# Fitting a nanobody to dihydrodipicolinate reductase

A tryptophan, surrounded by other aromatic side chains, marks the site studied here on dihydrodipicolinate reductase from Aliiroseovarius sp. The binder is a nanobody, with three variable loops called CDR1, CDR2 and CDR3. All structures here are computed, so every effect on binding is a prediction rather than a measurement.

Target sequence: MMRALPLALLLLAPVSLHAQPLLDGAGFAAATQGNTFVFSLDGVPYGAEQYLPGNRVNWSFLDGRCLAGHWWQEAQKICFAYEDRPGENQCWEFWQEGGGLRTRFTGDGAGGAVYSAQIAPEPLYCMGPDAGV

Starting nanobody: QVQLQESGGGLVEAGGSLRLSCLGSGLTLDLVVVGWFRQAPGKEREFVASIRKSTGSTNYADSVKGRFTISRDNAKNTVYLQMSSLKPEDTAVYYCAGLSFPRPAVWGQGTQVTVSS

The predicted pose of the binder on its target:
Amino acid sequence: MMRALPLALLLLAPVSLHAQPLLDGAGFAAATQGNTFVFSLDGVPYGAEQYLPGNRVNWSFLDGRCLAGHWWQEAQKICFAYEDRPGENQCWEFWQEGGGLRTRFTGDGAGGAVYSAQIAPEPLYCMGPDAGV
Amino acid sequence: QVQLQESGGGLVEAGGSLRLSCLGSGLTLDLVVVGWFRQAPGKEREFVASIRKSTGSTNYADSVKGRFTISRDNAKNTVYLQMSSLKPEDTAVYYCAGLSFPRPAVWGQGTQVTVSS
């Protein structure tokens, strides 16, 4: 008489399949601080971002060009501003997934693309500004 | 409005070929990659092919490798998708997109490709 079949733990992904909690500023800092992440859409890398103290960032286009910027929290969004476009703030939702990050732009639902970010194995290298650095 | 505009879609028999065009207008968006994506009715959008603007480096989804070729003509500000050996499962709306986090992707309006058996 065997009655104690252990209830198999059916770990179903959430119904939204990715209803992961959105990272707030503290959670985002904890996930990113001191690291560089390579950003991809559907497995196609197109840039990387280094996360520095004081919510500072360096974005690399992966071609030697880099941009300095910073981030802050607004509600459940992480917003960014970069030196090349002062006043153009862009806000994103971030969540953790599979040992990395996923992100989506909050301003437009039309294409709603979901990006992935994974920790890069090496530090970001930017070709420096002109010799006047 | 549209800094990217697709053209070249249409109806084609299986085994046929089409060339899609993605015309950029306006500008120097800080696009790093231009990609083609497709969405069939009732399915999620999927990656097809991409080209890195600065190097010309290409990438392809496994489902289209050897059949599709992405290319660019910088003088015309145009990216092409040459599709060959088309199959009914290639039927979709095809979108071109310019990718550059930290900015949202820029999308074209899409062009319908229909592959009949």

That tryptophan is the target's W59. Numbering runs sequentially along each chain and follows no antibody scheme. Each round makes swaps in the best design so far, initially the starting nanobody, which the modelling cannot place reliably on the target.

## The binder's three loops

Round 1. Is the V32I variant, changed in CDR1, predicted to bind the target worse?

Result: No, about equally. Isoleucine adds just one carbon to valine, and neither version settles into a dependable position. The starting design stays.

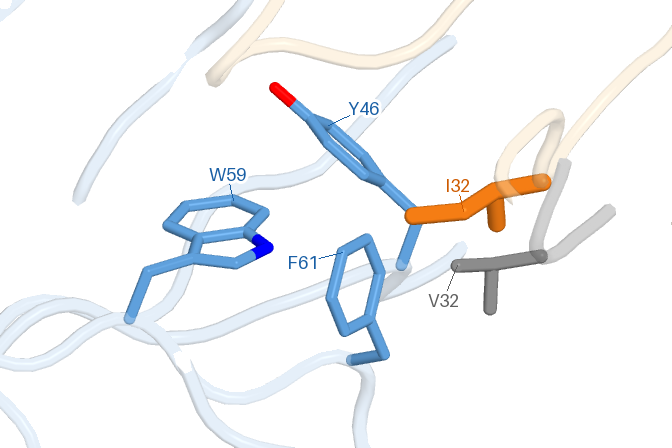
V32I near target Y46, W59 and F61, with the old side chain gray, the new one orange and target residues blue. These views use one predicted model apiece and draw its polar contacts as dashes; the text follows the consensus of the predictions, so the two can differ.

Round 2. Suppose S100L and P104I were present in CDR3. Would this be a poorer binder in the model?

Result: Yes, a poorer one. The loop gains hydrophobic bulk and loses a rigid proline, but with both placements uncertain, no contact explains the drop. Neither swap is kept.

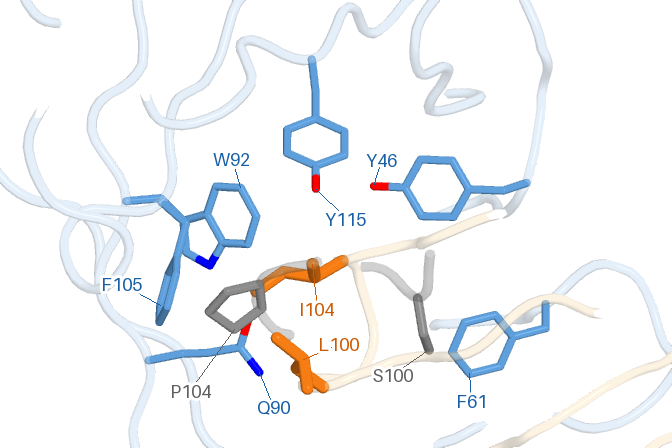
S100L and P104I near target Y46, W92, F105 and Y115.

Round 3. Would predicted binding be better or worse after P102T in CDR3?

Result: Neither, it should be similar. T102 hydrogen-bonds to target R85 and rests against Q90, whereas the proline had no reliable placement. These contacts bring no clear advantage, and P102 stays.

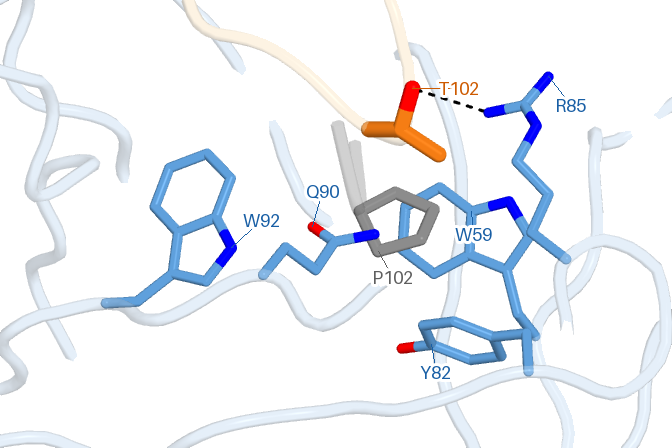
P102T near target W59, Y82, R85 and Q90.

Round 4. Is a variant with P102V, R103Y and P104W in CDR3 expected to bind worse?

Result: Yes, worse, and it is dropped. Its position remains uncertain. Removing both prolines may loosen the loop, though a positive charge disappears too.

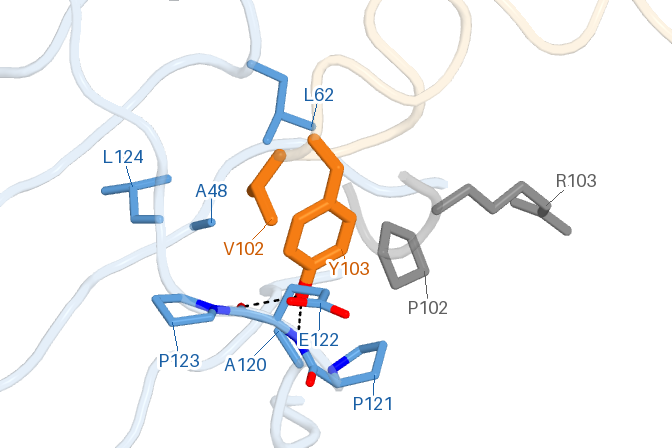
P102V and R103Y near target L62, P121 and L124, with the old binder laid onto the new pose.

Round 5. Suppose CDR2 carried S50P and CDR3 carried P104G. Would modelled binding be poorer?

Result: Yes, poorer, so both are discarded. Proline restricts a backbone and glycine frees it. Either could disturb a loop, but there are no trustworthy contacts to check.

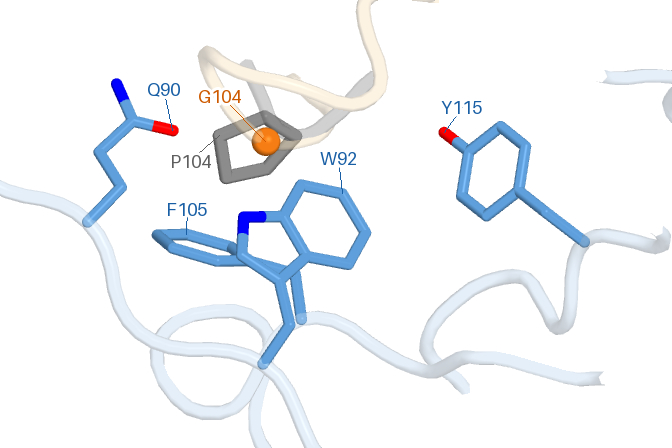
P104G near target Q90, W92, F105 and Y115.

Round 6. Would the binder be expected to bind better or worse after L99A and R103D in CDR3?

Result: Worse, apparently. One swap trims a hydrophobic side chain and the other reverses a charge. With no settled placement the cause stays open, and the starting design remains.

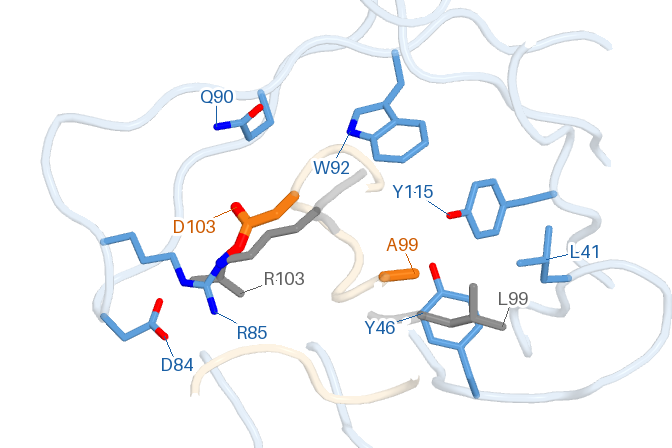
L99A and R103D near target L41, D84 and R85.

Round 7. Is the variant with R52P in CDR2 and R103Y in CDR3 predicted to bind worse?

Result: No, about equally, and it is not adopted. Since neither design docks convincingly, the tie says little about whether these arginines matter.

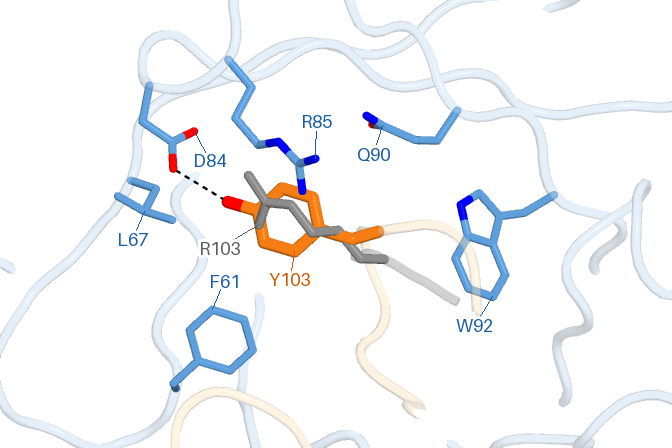
R103Y near target F61, L67, D84 and R85.

Round 8. Suppose T28D were present in CDR1 and A105S in CDR3. Would predicted binding be poorer?

Result: No, far better, and this becomes the best design so far. The binder now takes a definite position, with S105 hydrogen-bonding to target D108 through a hydroxyl that alanine lacks. D28 makes no lasting contact here. The new bond is a plausible cause, but neither swap is tested alone.

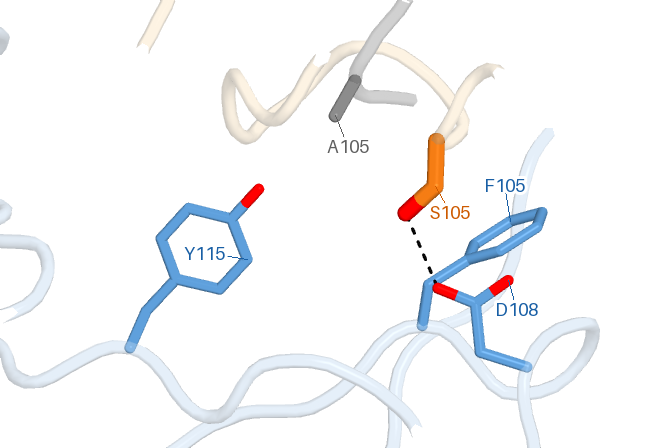
A105S near target F105, D108 and Y115.

## CDR3 and the target's aromatic sheet

Round 9. Would modelled binding be better or worse after S100L, R103N and S105D in CDR3?

Result: Far worse, and the swaps are rejected. Beforehand, the backbone of S100 bonds to target Y115, R103 forms a salt bridge with target D84, and S105 bonds to D108. The variant has no reliable placement. Asparagine cannot form that salt bridge, and aspartate would probably repel D108.

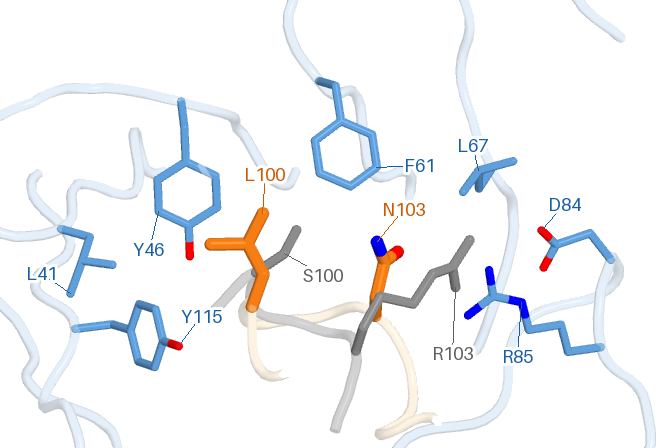
S100L and R103N near target D84, R85 and Y115.

Round 10. Is a variant with R52Y in CDR2, plus F101L and S105R in CDR3, expected to bind worse?

Result: Yes, far worse, so it is dropped. Binder F101 nestles among target F39, W59, F80, W92, F94, T103 and Y115, a pocket that the smaller leucine may fill poorly. However, R52's packing on target Y46 and S105's bond to D108 are also at stake. The variant's position is too uncertain to assign blame.

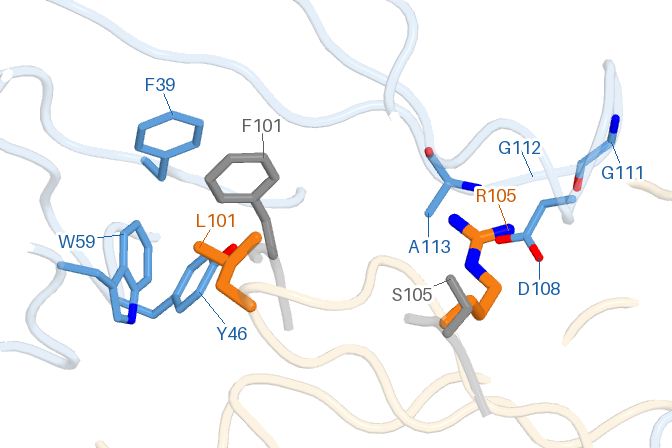
F101L and S105R near target F39, W59 and D108, with the variant laid onto the earlier design's pose.

Round 11. Suppose CDR3 carried P104G and S105M. Would this be a poorer binder in the model?

Result: Yes, much poorer, and neither swap stays. P104 lies against target Q90 and F105, while S105 bonds to D108. Glycine removes the ring and methionine lacks the hydroxyl, which may be why the variant no longer docks dependably.

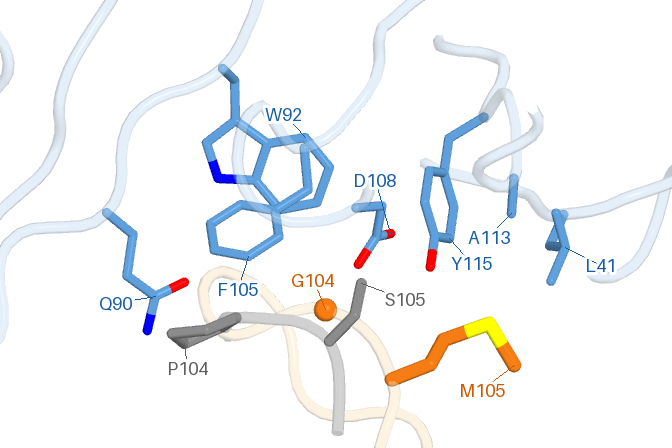
P104G and S105M near target Q90, F105 and D108.

Round 12. Would predicted binding be better or worse after L31M in CDR1, with L99I and P104S in CDR3?

Result: Far worse, and all are discarded. L31 has no consistent target contact, but L99 touches target L41 and A113, and P104 touches Q90 and F105. Altered branching or a looser backbone could spoil that fit, and the variant finds no clear position.

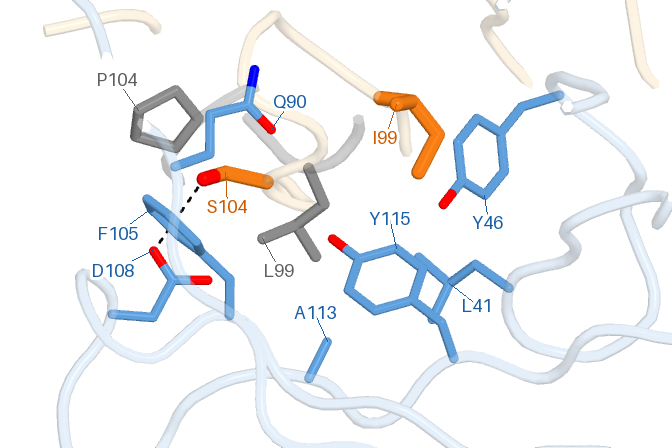
L99I and P104S near target L41, Q90, F105 and A113.

Round 13. Is the variant with L99Y, S100M and P102Y in CDR3 predicted to bind worse?

Result: Yes, far worse, so the round 8 design stays. L99 meets target L41 and A113, the S100 backbone bonds to Y115, and P102 sits against W59 and Y82, its backbone bonding to Q90. The variant cannot be placed reliably, perhaps because larger side chains crowd this stretch.

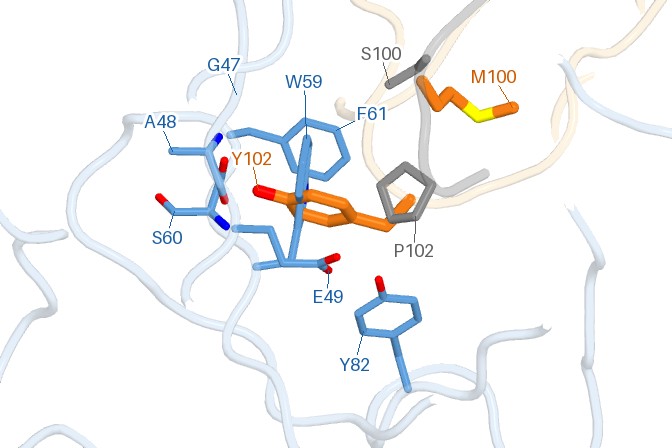
S100M and P102Y near target W59, F61 and Y82, with the variant laid onto the earlier design's pose.

## CDR1 and the surface around target Y46

Round 14. Suppose V33F were present in CDR1. Would modelled binding be poorer?

Result: No, far better, and the swap is carried forward. Valine reaches only target L41, whereas phenylalanine also covers V44 and Y46. Binder P102 gains contact with target F61 as well. This swap earns the credit alone, probably because its ring buries a hydrophobic patch that valine leaves partly exposed.

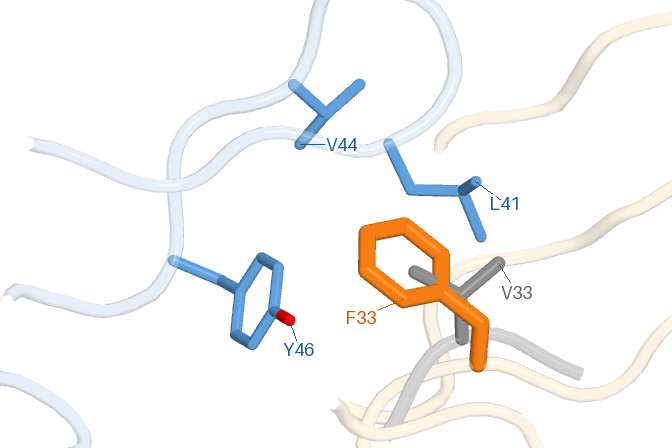
V33F near target L41, V44 and Y46.

Round 15. Would predicted binding be better or worse after L31I and V32R in CDR1, with N59K in CDR2?

Result: Better, and all three are kept. R32 preserves valine's packing on target Y46 and F61 and adds a salt bridge to D63, despite the nearby positive R65. K59 still touches target D42 but loses asparagine's hydrogen bond, and position 31 still makes no lasting contact. Elsewhere, binder E44 now meets target A110. The salt bridge is a likely contributor, though it is not isolated.

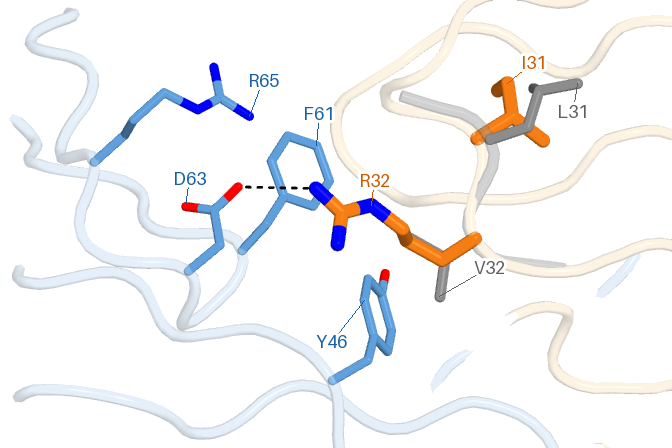
L31I and V32R near target Y46, F61, D63 and R65.

## CDR3 between target D84 and Y115

Round 16. Is the R103K variant expected to bind worse?

Result: Yes, far worse, so arginine stays. Lysine keeps the salt bridge to target D84 and the packing on R85, and backbone bonds to Q90 even appear at positions 102 and 103. These local contacts do not explain the drop. Losses elsewhere might: binder D30 loses its salt bridge to target R65, E44 leaves A110, and P102 leaves F61.

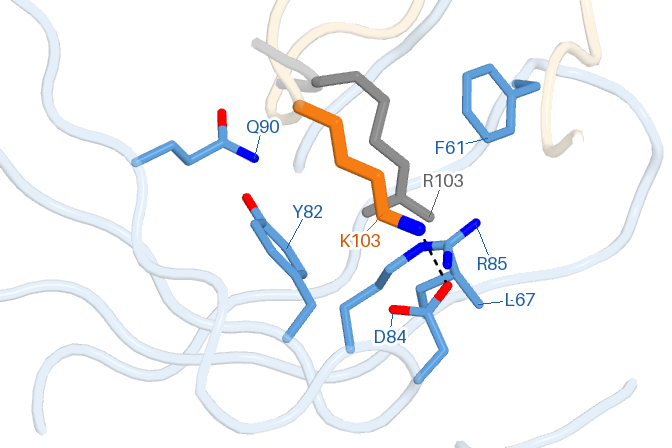
R103K near target D84, R85 and Q90.

Round 17. Suppose CDR3 carried S100I and P104W. Would this be a poorer binder in the model?

Result: Yes, much poorer, and both are rejected. The binder sits differently, and position 100 loses its backbone bond to target Y115. W104 bonds to Y115 through its backbone and touches L41, abandoning proline's partners Q90 and F105. The added bulk may not fit the earlier arrangement.

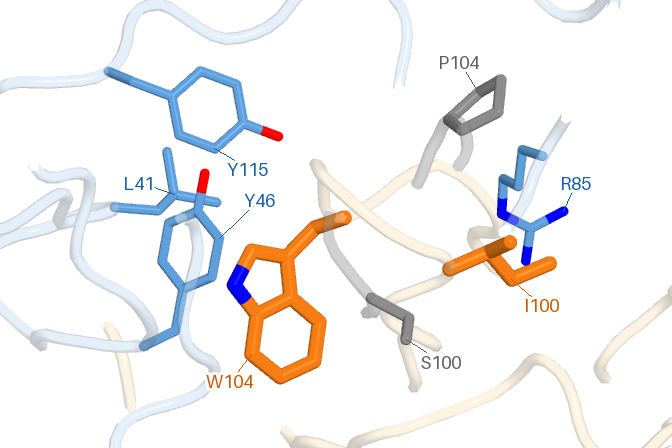
S100I and P104W near target L41, Y46 and Y115, with the old binder laid onto the new pose.

Round 18. Would predicted binding be better or worse after S100H and R103Y in CDR3?

Result: Far worse, and neither is kept. H100 retains the backbone bond to target Y115. Y103 lies against F61 and R85 but trades the D84 salt bridge for a hydrogen bond. Binder D28 and D30 also lose their salt bridges to target R85 and R65 respectively, and D30 leaves F61. A weakened charge network is a plausible explanation.

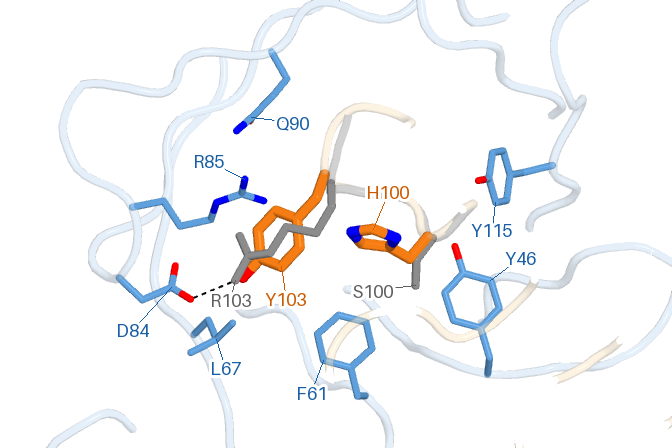
S100H and R103Y near target F61, D84, R85 and Y115.

## What this target asks of a binder

The best design overall comes from round 15 and carries T28D, L31I, V32R, V33F, N59K and A105S. It is predicted to bind far better than the start, with a confidently modelled interface.

Final nanobody: QVQLQESGGGLVEAGGSLRLSCLGSGLDLDIRFVGWFRQAPGKEREFVASIRKSTGSTKYADSVKGRFTISRDNAKNTVYLQMSSLKPEDTAVYYCAGLSFPRPSVWGQGTQVTVSS

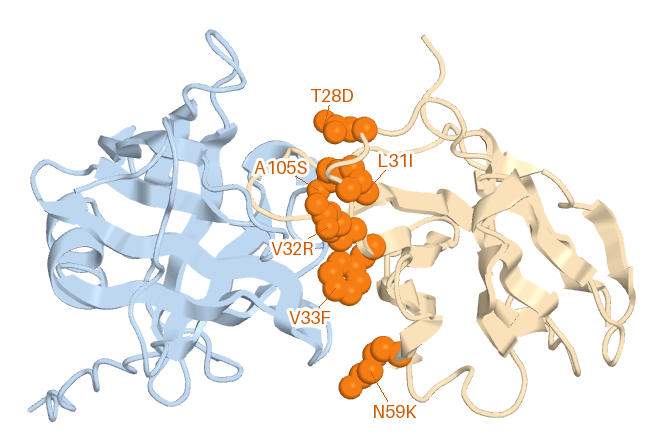
The whole final complex, with the target pale blue, the binder pale orange and side chains that differ from the start as orange spheres.

The predictions favor a CDR3 that seats F101 in the aromatic pocket around target W59 and W92, flanked by leucine at 99, a small serine at 100 and prolines at 102 and 104. They favor a second ring at binder position 33, covering target L41, V44 and Y46.

Around that core, the favored design matches polar partners. Binder S105 and framework W107 bond to target D108, and S50 bonds to D42. Binder R103 pairs with target D84, R32 with D63, and the acidic D28 and D30 with the target's R85 and R65.

The predictions argue against lysine at 103, even though it preserves the charge. They also discourage enlarging S100, shrinking F101, replacing P104 or removing the hydroxyl at 105, although those changes appear only in combination with others.